# Fitting a nanobody to a mixed polar and greasy surface

How does a binder grip a surface where greasy side chains lie among charges and amides? Burying hydrocarbon is usually favorable, but a polar group stripped of water needs a new partner. That is the problem posed by a patch of strands and loops on a T9SS type A sorting domain-containing protein from a species of Mucilaginibacter.

Target sequence, possibly a single domain: EREALPPYQLLTFTGQKITSGVQLNWVASNAGTYTGFVLEKEGADNTFSPIYTTQSNNSSKYGFVDNNPVIGNNIYRLAQNDINGNITYSSLITIGYNNVSSNGYFSVYPNPSKSIINVLVNSTTANNANYTADIYNASGVLMDHRLLSTYTWTEDVSSYKEGVYIIALKNTNGDGLEMEKFIKIK

Starting nanobody: QVQLVESGGGLVQAGGSLRLSCAASGFTIGNYATHWYRQAPGKEREWVAAISGGGGSTHYADSVKGRFTISRDNAKNTVYLQMNSLKPEDTAVYYCNVEVLTASLTLTSYWGQGTQVTVSS

The predicted pose of the binder on its target:
């Protein structure tokens, strides 16, 4: 049996918001089949750049804290180098981040927006209950009403006229939790 | 003074109909979104329906879709909830809620005091 090694593989690649940033962890099978990893992060220009490089070791577990997250989506991938010099990329993971350490704030981005907005809800707010999201234009017209339970969601606003919009997140019983504004351009 | 007054509640047999009214004073209701909520005994208040300001687009909870219709009469400064095919589980106090956008572009919520709807089997 010349080279029927078990396929090496990335078993897990995860991230989570913590107080100091985004904690990233991954587990890979037997280090003997790969030489190292490069953790990459998508920048504002939608290209990936390395933020952490490590060699394989006897441990199957790896970790890194991104202490410089952006407000909003932080998108990461893992480049895995094998012993033959080939590079394999993981699927992307997306980790929402905001500066709020407690209570029910949320963020809207990009702001200004052309075609989409992303809403990042503080994990305390999203974890405890379903919520409703209402989007209003500056005249008070209700543009959308949604029942949600996730940390993040995306709204297609390409058909919205230019102007200021308000997003209100509420408990399902109608009590206001928080509101944010965004600007729609072209 | 901003004020919302609900009316039109009452006792009705299952399968019957009621029309609730939310009359506004102190502002033009048609400029803003109006929501209906309801609270059954021992339960959390839940959203029922909404009508937007301006063009008047409407939205409904799944539990009432097809049976309830929200509408507005701008001349009377009033939003209505037409409730058809009523079921005992529709028994609740119904509340009108208006989201008023201030000049500083913040939302201020106003609530009525509620009107009781009771549906007997």
């Amino acid at each position: 049996e010349r080279e029927a090694l078990p396929p090496y593989q990335l078993l897990t690649f995860t991230g989570q918001k913590i107080t100091s940033g985004v904690q990233l962890n991954w587990v890979a099978s037997n280090a003997g089949t790969y030489t190292g990893f490069v953790l990459e992060k998508e920048g504002a220009d939608n290209t990936f750049s390395p933020i952490y490089t490590t060699q394989s070791n006897n441990s199957s577990k790896y970790g890194f804290v991104d202490n410089n997250p952006v407000i909003g989506n932080n998108i990461y991938r893992l480049a895995q180098n094998d012993i033959n010099g080939n590079i394999t990329y993981s699927s992307l993971i997306t980790i929402g981040y905001n500066n709020v350490s407690s209570n029910g704030y949320f963020s809207v981005y990009p702001n200004p927006s052309k075609s989409i907005i992303n809403v990042l809800v503080n994990s305390t707010t999203a974890n405890n209950a379903n919520y409703t999201a209402d989007i209003y234009n500056a005249s008070g017209v209700l543009m959308d009403h949604r029942l949600l339970s996730t940390y993040t969601w995306t709204e297609d606003v390409s058909s919205y006229k230019e102007g200021v919009y308000i997003i209100a997140l509420k408990n399902t019983n109608g009590d206001g939790l928080e509101m944010e504004k965004f600007i729609k351009i072209k | 003074q901003v004020q919302l007054v609900e009316s039109g509640g009452g006792l009705v047999q299952a399968g019957g109909s009621l029309r609730l009214s939310c009359a506004a004073s102190g502002f033009t209701i048609g400029n803003y979104a109006t929501h209906w909520y309801r609270q059954a005994p021992g339960k959390e208040r839940e959203w029922v329906a909404a009508i937007s300001g301006g063009g008047g687009s409407t939205h409904y909870a799944d539990s009432v879709k097809g049976r309830f219709t929200i509408s507005r009469d701008n001349a009377k400064n009033t939003v209505y909830l037409q409730m058809n095919s009523l079921k005992p589980e529709d028994t609740a106090v119904y509340y009108c809620n208006v989201e008023v956008l201030t000049a500083s572009l913040t939302l201020t919520s106003y609530w009525g005091q509620g009107t009781q709807v009771t549906v007997s089997s």

All structures and outcomes here are computed predictions, with no experiment behind them. Numbering runs sequentially along each chain, without an antibody scheme. Every mutation is in the nanobody, whose binding loops are CDR1 to CDR3, and each mutant is compared with the baseline, the best design so far.

## 1. Threonine 102 to arginine, leucine 107 to phenylalanine

In CDR3, Thr102 has no lasting partner, while Leu107 rests against target Tyr136, Ile166 and Met179. Enlarging both brings a large predicted loss. The mutant cannot be placed reliably on the target, so neither mutation can be singled out.

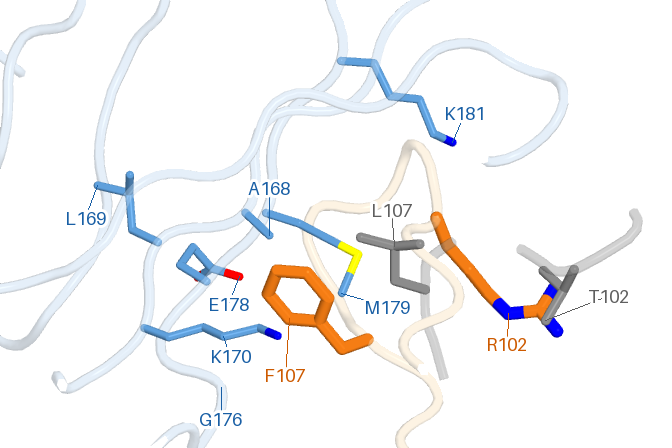
Mutations at 102 and 107 on the baseline pose, old side chains gray and new orange, with target residues including Lys170 and Met179 blue. Dashes in these pictures mark polar contacts in a single prediction; a bond that most other predictions lack is treated as absent in the text.

## 2. Histidine 35 to serine, leucine 105 to tyrosine

His35 in CDR1 hydrogen-bonds to target Tyr136, and Leu105 in CDR3 grazes target Ala138, Val164, Ile166 and Lys181. The mutant underperforms badly in silico, with no dependable arrangement. A lost hydrogen bond or an oversized ring could be responsible.

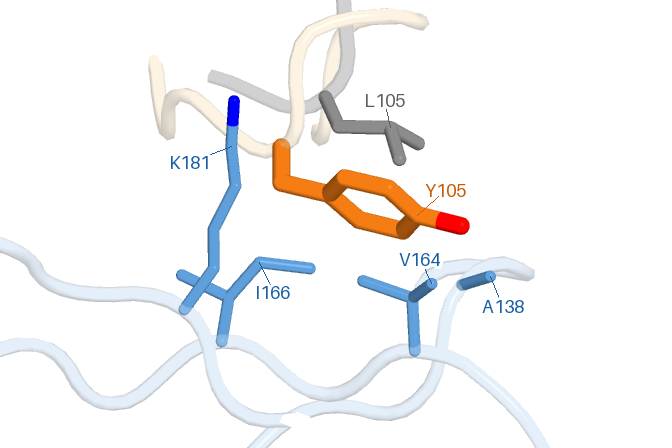
Leucine 105 to tyrosine on the baseline pose, beside target Ala138, Val164, Ile166 and Lys181.

## 3. Isoleucine 29 to leucine

Ile29 in CDR1 makes no persistent target contact. The predicted effect is neutral, and isoleucine stays. Leucine finds no partner either, which probably explains why moving a methyl branch matters so little.

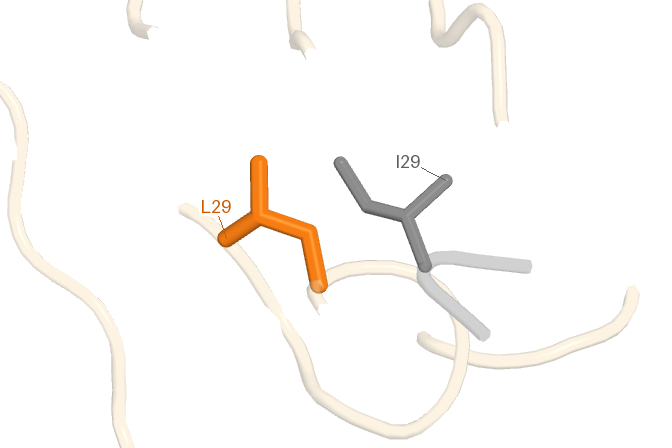
Isoleucine 29 to leucine, with no target residue near enough to draw.

## 4. Glutamate 99 to tryptophan, threonine 106 to glutamine

In CDR3, Glu99 lies against target Tyr136 and forms a salt bridge with target Lys170, while Thr106 brushes target Met179. The predicted effect is strongly negative, and the complex is uncertain. Tryptophan cannot keep the ion pair, a plausible cause, though glutamine may contribute.

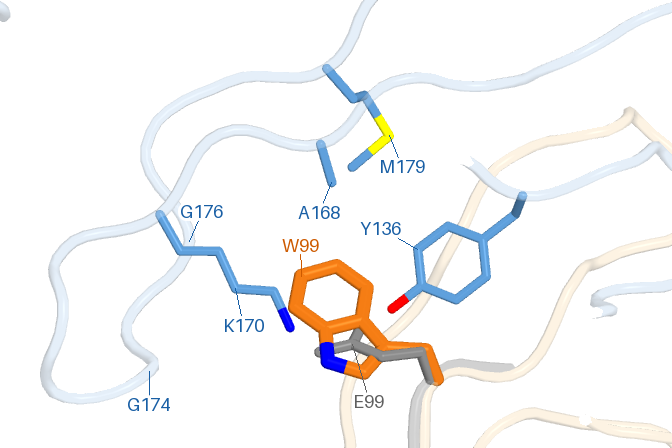
Glutamate 99 to tryptophan on the baseline pose, near target Tyr136 and Lys170.

## 5. Leucine 105 to arginine

Leu105 lightly touches target Ala138, Val164, Ile166 and Lys181. This single mutation gives a large predicted loss and no credible placement. A positive charge probably suits neither the nonpolar neighbors nor the lysine, so even a light contact can constrain the chemistry.

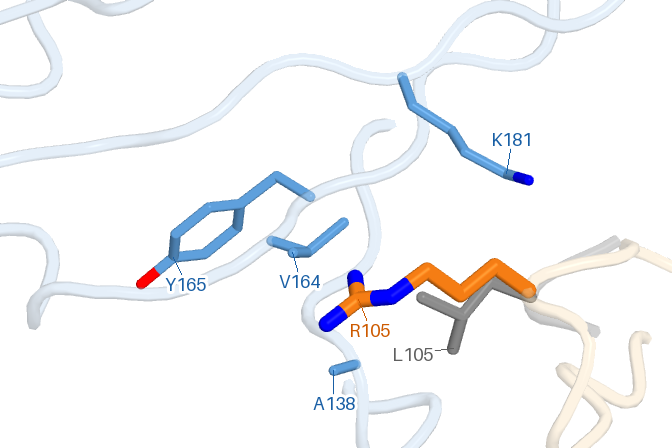
Leucine 105 to arginine on the baseline pose, near target Ala138, Val164 and Lys181.

## 6. Threonine 102 to arginine, threonine 108 to phenylalanine

Neither CDR3 threonine consistently reaches the target. The mutant outperforms the baseline in silico, and both mutations are carried forward.

The nanobody shifts. Arg102 lies against target Ala44 and hydrogen-bonds to its backbone and to target Asn46. Phe108 covers target Gly43, Ala44 and Val70, whose small or nonpolar surfaces suit a flat ring. These additions apparently outweigh the costs: His35 loses its bond to target Tyr136, and Glu99 approaches the like charge of target Asp134.

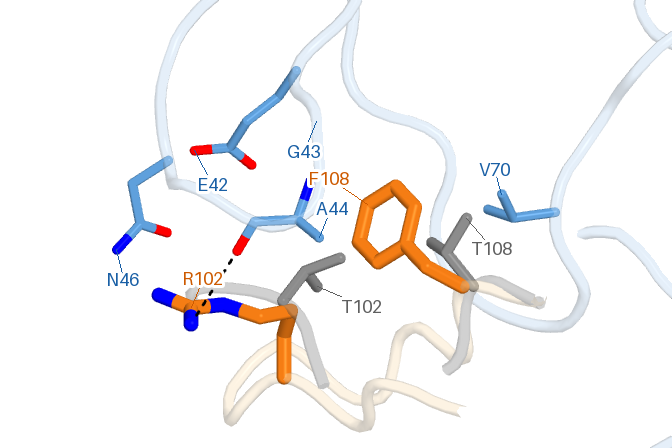
Mutations at 102 and 108, with the old binder laid onto the new pose, near target Gly43, Ala44, Asn46 and Val70.

## 7. Leucine 107 to tyrosine, phenylalanine 108 to leucine

Leu107 now touches target Met179 and pairs backbone to backbone with target Ile71, while Phe108 covers target Gly43, Ala44 and Val70. A large predicted loss follows, with no settled complex. Crowding at 107 and reduced coverage at 108 are both possible causes.

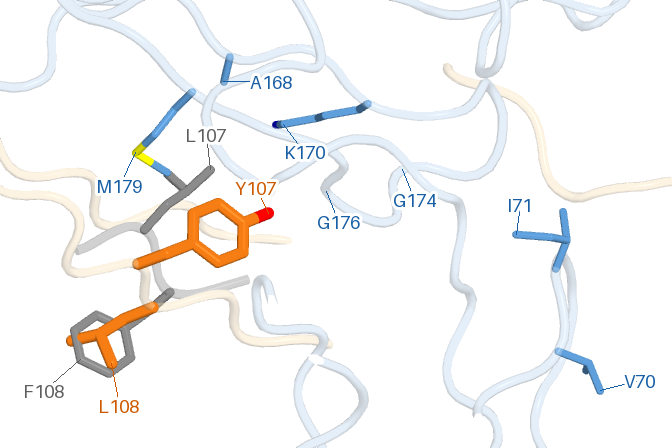
Mutations at 107 and 108, near target Val70, Ile71 and Met179.

## 8. Histidine 35 to isoleucine, serine 52 to phenylalanine

His35 now only skims the target around Asp134, Tyr136 and His145, and Ser52 in CDR2 meets target Leu142. The mutant underperforms severely in silico and lacks a trustworthy orientation. Greasy replacements may fit poorly here, but their effects cannot be separated.

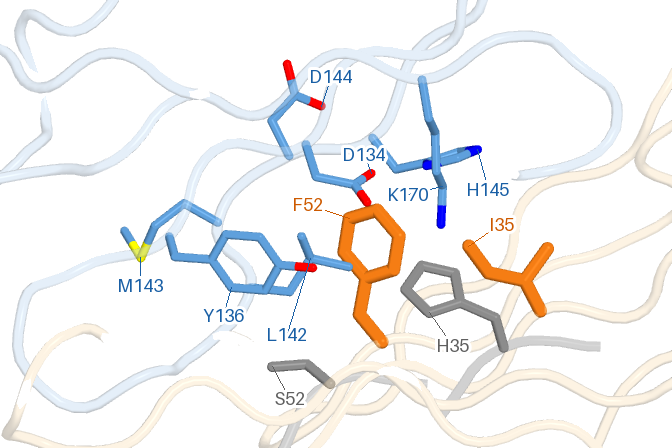
Mutations at 35 and 52, near target Tyr136, Leu142 and His145.

## 9. Leucine 107 to phenylalanine

Leu107, which contacts target Ile71 and Met179, now changes alone. The predicted effect is negative. Phenylalanine keeps the backbone bond and presses against target Ile71, Lys170 and Met179, so the contacts do not explain the loss. Touching more residues need not improve a design.

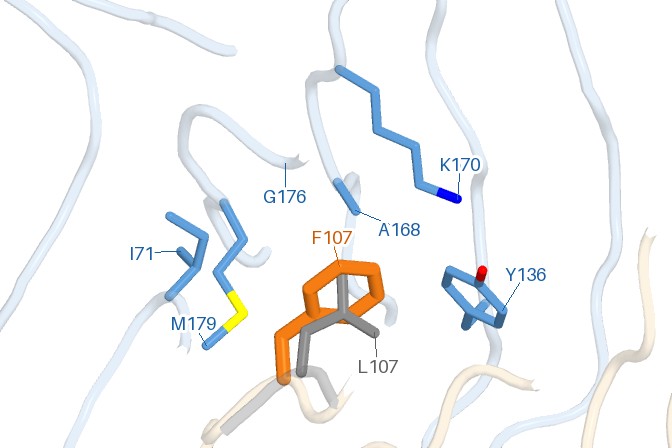
Leucine 107 to phenylalanine, near target Ile71, Lys170 and Met179.

## 10. Serine 52 to proline

Ser52 sits against target Leu142. Replacing it yields a predicted loss, although proline keeps that contact. The cause may lie within CDR2, since proline restricts the backbone and lacks serine's hydrogen-bond donors.

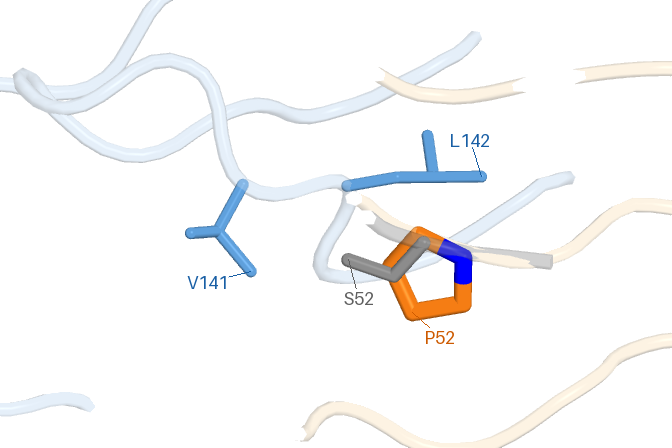
Serine 52 to proline, beside target Val141 and Leu142.

## 11. Serine 52 to isoleucine, tyrosine 110 to arginine

Ser52 touches target Leu142, and Tyr110 in CDR3 leans on target Ala44. The predicted effect is sharply negative, leaving the geometry unresolved. Branching at 52 or trading a ring for a charge at 110 might disrupt the fit.

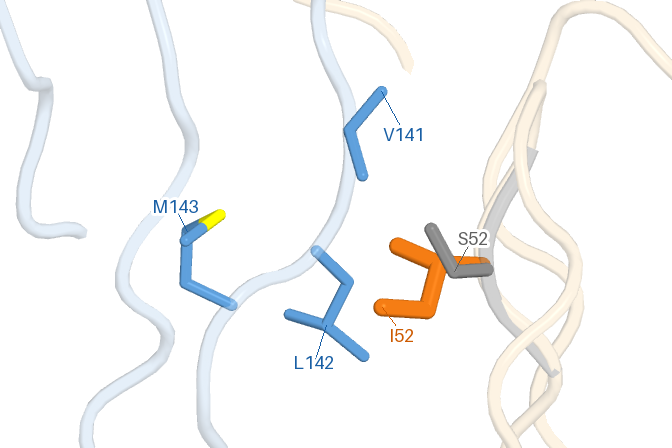
Serine 52 to isoleucine on the baseline pose, beside target Val141, Leu142 and Met143.

## 12. Phenylalanine 108 to methionine

Phe108 spans target Gly43, Ala44 and Val70. In silico, the mutant underperforms. Methionine holds no steady contact, Val100 leaves target Ala44, and Thr106 leaves target Val70, although His35 regains its bond to target Tyr136. A flexible greasy chain seems a poor substitute for the ring's broad face.

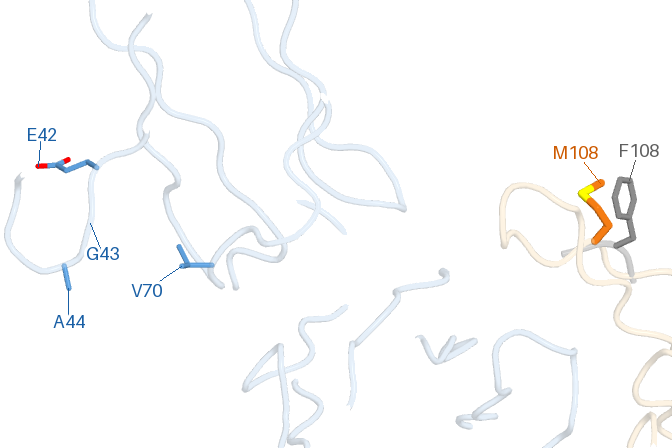
Phenylalanine 108 to methionine, near target Gly43, Ala44 and Val70.

## 13. Alanine 33 to tryptophan, arginine 102 to glutamate

Ala33 in CDR1 touches target Leu142, while Arg102 bonds to target Ala44 and Asn46. The predicted loss is large, and no convincing complex emerges. Tryptophan may be too bulky, or glutamate may be repelled by target Glu42 and Asp45.

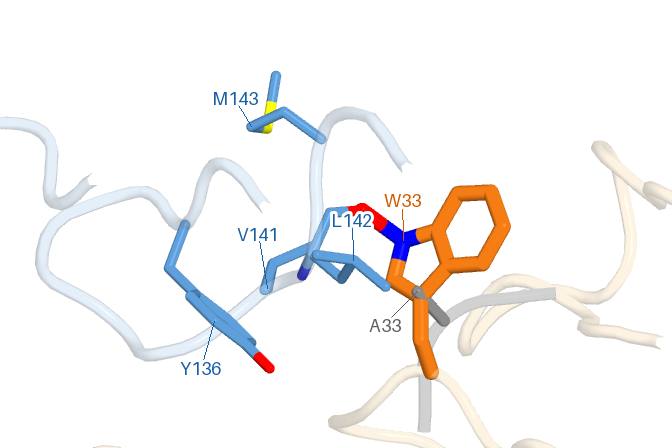
Alanine 33 to tryptophan, near target Tyr136 and Leu142.

## 14. Serine 52 to valine, glutamate 99 to leucine

Ser52 meets target Leu142, and Glu99 pairs with target Lys170 while lying close to target Asp134. The mutant underperforms by a wide margin in silico, its placement doubtful. Leucine would remove the repulsion but also the salt bridge, perhaps a poor trade, though valine could share the blame.

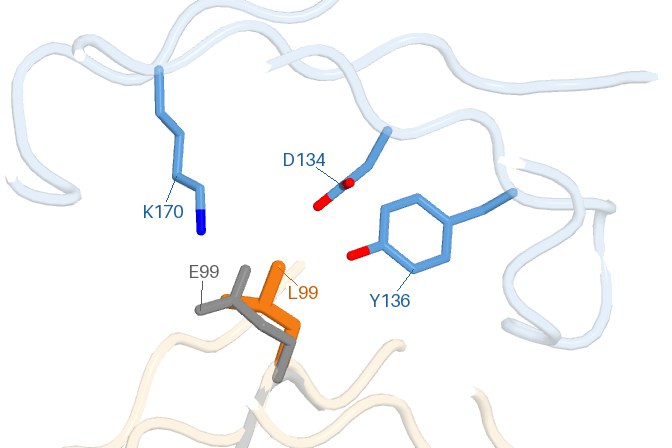
Glutamate 99 to leucine, near target Asp134, Tyr136 and Lys170.

## 15. Leucine 101 to arginine, serine 104 to aspartate

In CDR3, Leu101 rests on target Tyr136 and Ile166, and the Ser104 backbone bonds to target Asn73. The predicted effect is heavily negative, with no reliable structure to inspect. Burying new charges, particularly against leucine's greasy partners, is a likely penalty.

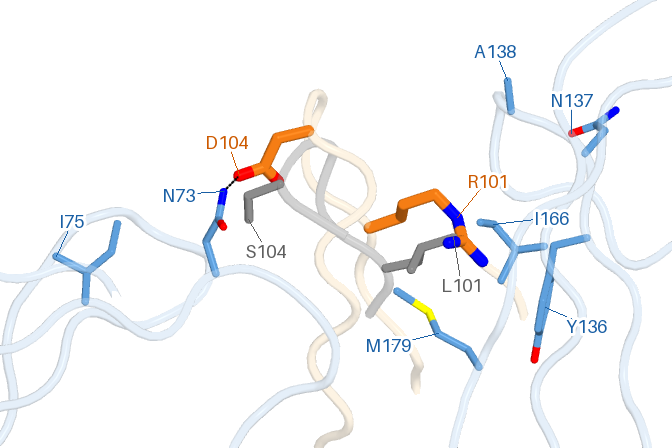
Mutations at 101 and 104, near target Asn73, Tyr136 and Ile166.

## 16. Arginine 102 to asparagine

Arg102 hydrogen-bonds to target Asn46 and the backbone of target Ala44. The mutation brings a large predicted gain, and Asn102 enters the baseline.

Asparagine bonds to target Glu42 and the backbone of target Gly43 while nestling against target Ala44 and Asn46. His35 recovers its bond to target Tyr136 and Leu101 again meets target Ala138, though Leu107 loses its backbone bond to target Ile71. The short amide probably satisfies this polar turn while letting the rest of the interface settle.

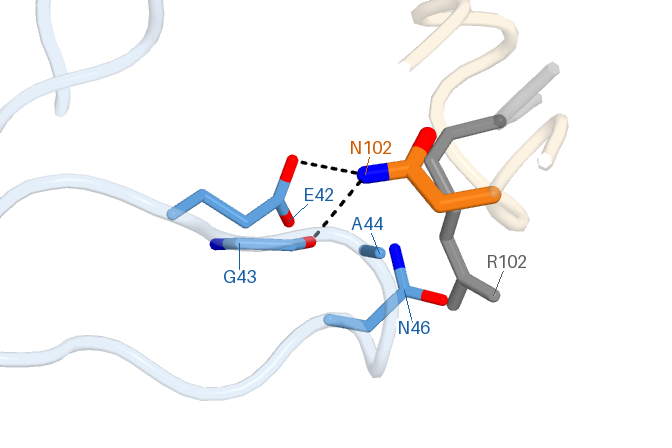
Arginine 102 to asparagine, beside target Glu42, Gly43, Ala44 and Asn46.

## 17. Glycine 26 to isoleucine, tyrosine 32 to proline

Neither CDR1 residue has a stable target partner. The predicted effect is positive, and both mutations are kept. Ile26 just grazes target Ala44, Pro32 has no steady contact, and Glu99 loses its packing against target Tyr136. These contacts hardly explain the gain; a stiffer CDR1 is one possibility.

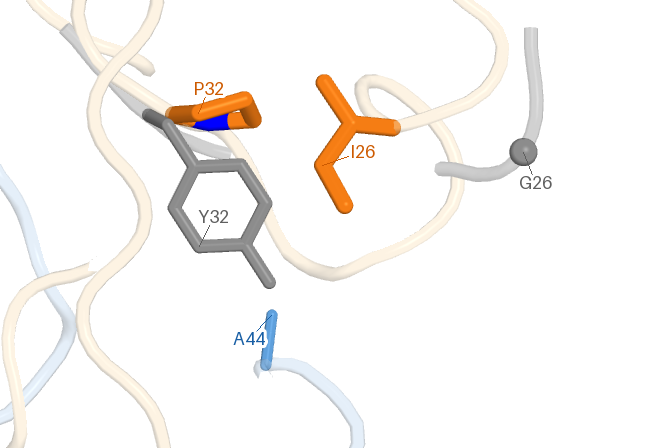
Mutations at 26 and 32, with the old binder laid onto the new pose, near target Ala44.

## What the predictions favor

The best design is mutant 17, which far outperforms the start in silico. It carries glycine 26 to isoleucine, tyrosine 32 to proline, threonine 102 to asparagine and threonine 108 to phenylalanine, and its interface is modelled with confidence.

Final sequence: QVQLVESGGGLVQAGGSLRLSCAASIFTIGNPATHWYRQAPGKEREWVAAISGGGGSTHYADSVKGRFTISRDNAKNTVYLQMNSLKPEDTAVYYCNVEVLNASLTLFSYWGQGTQVTVSS

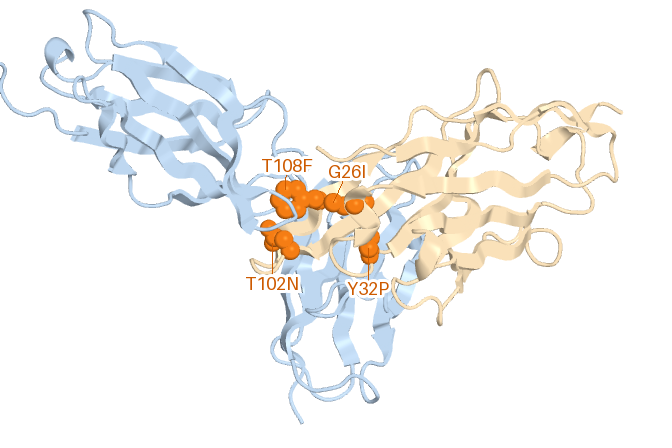
The final complex, with the target pale blue, the binder pale orange and side chains that differ from the start as orange spheres.

The predictions favor an interface led by CDR3. The clearest preferences are a short, neutral amide at 102 for the target's turn from Glu42 to Asn46, and an aromatic ring at 108 over target Gly43, Ala44 and Val70. Leucines at 101, 105 and 107 cover the greasy patch around target Tyr136, Ala138, Val164, Ile166 and Met179. Ser104 adds hydrogen bonds to target Glu42 and Asn46.

An acid at 99 appears worth keeping for target Lys170, although it is never mutated alone. The framework also contributes, untested by mutation: Tyr37, Arg45 and Trp111 hold the target loop from Asn173 to Asp175, and Trp47 meets target His145.

Single mutations argue against arginine at 105, phenylalanine at 107, methionine at 108 and proline at 52. Paired mutations suggest, less firmly, avoiding bulk at 33 and 52, replacement of His35, and new charges at 101 and 104. Overall, the models favor small residues beside target Leu142, leucines on the greasy patch, and compact hydrogen-bonding groups with a flat ring alongside at the polar turn.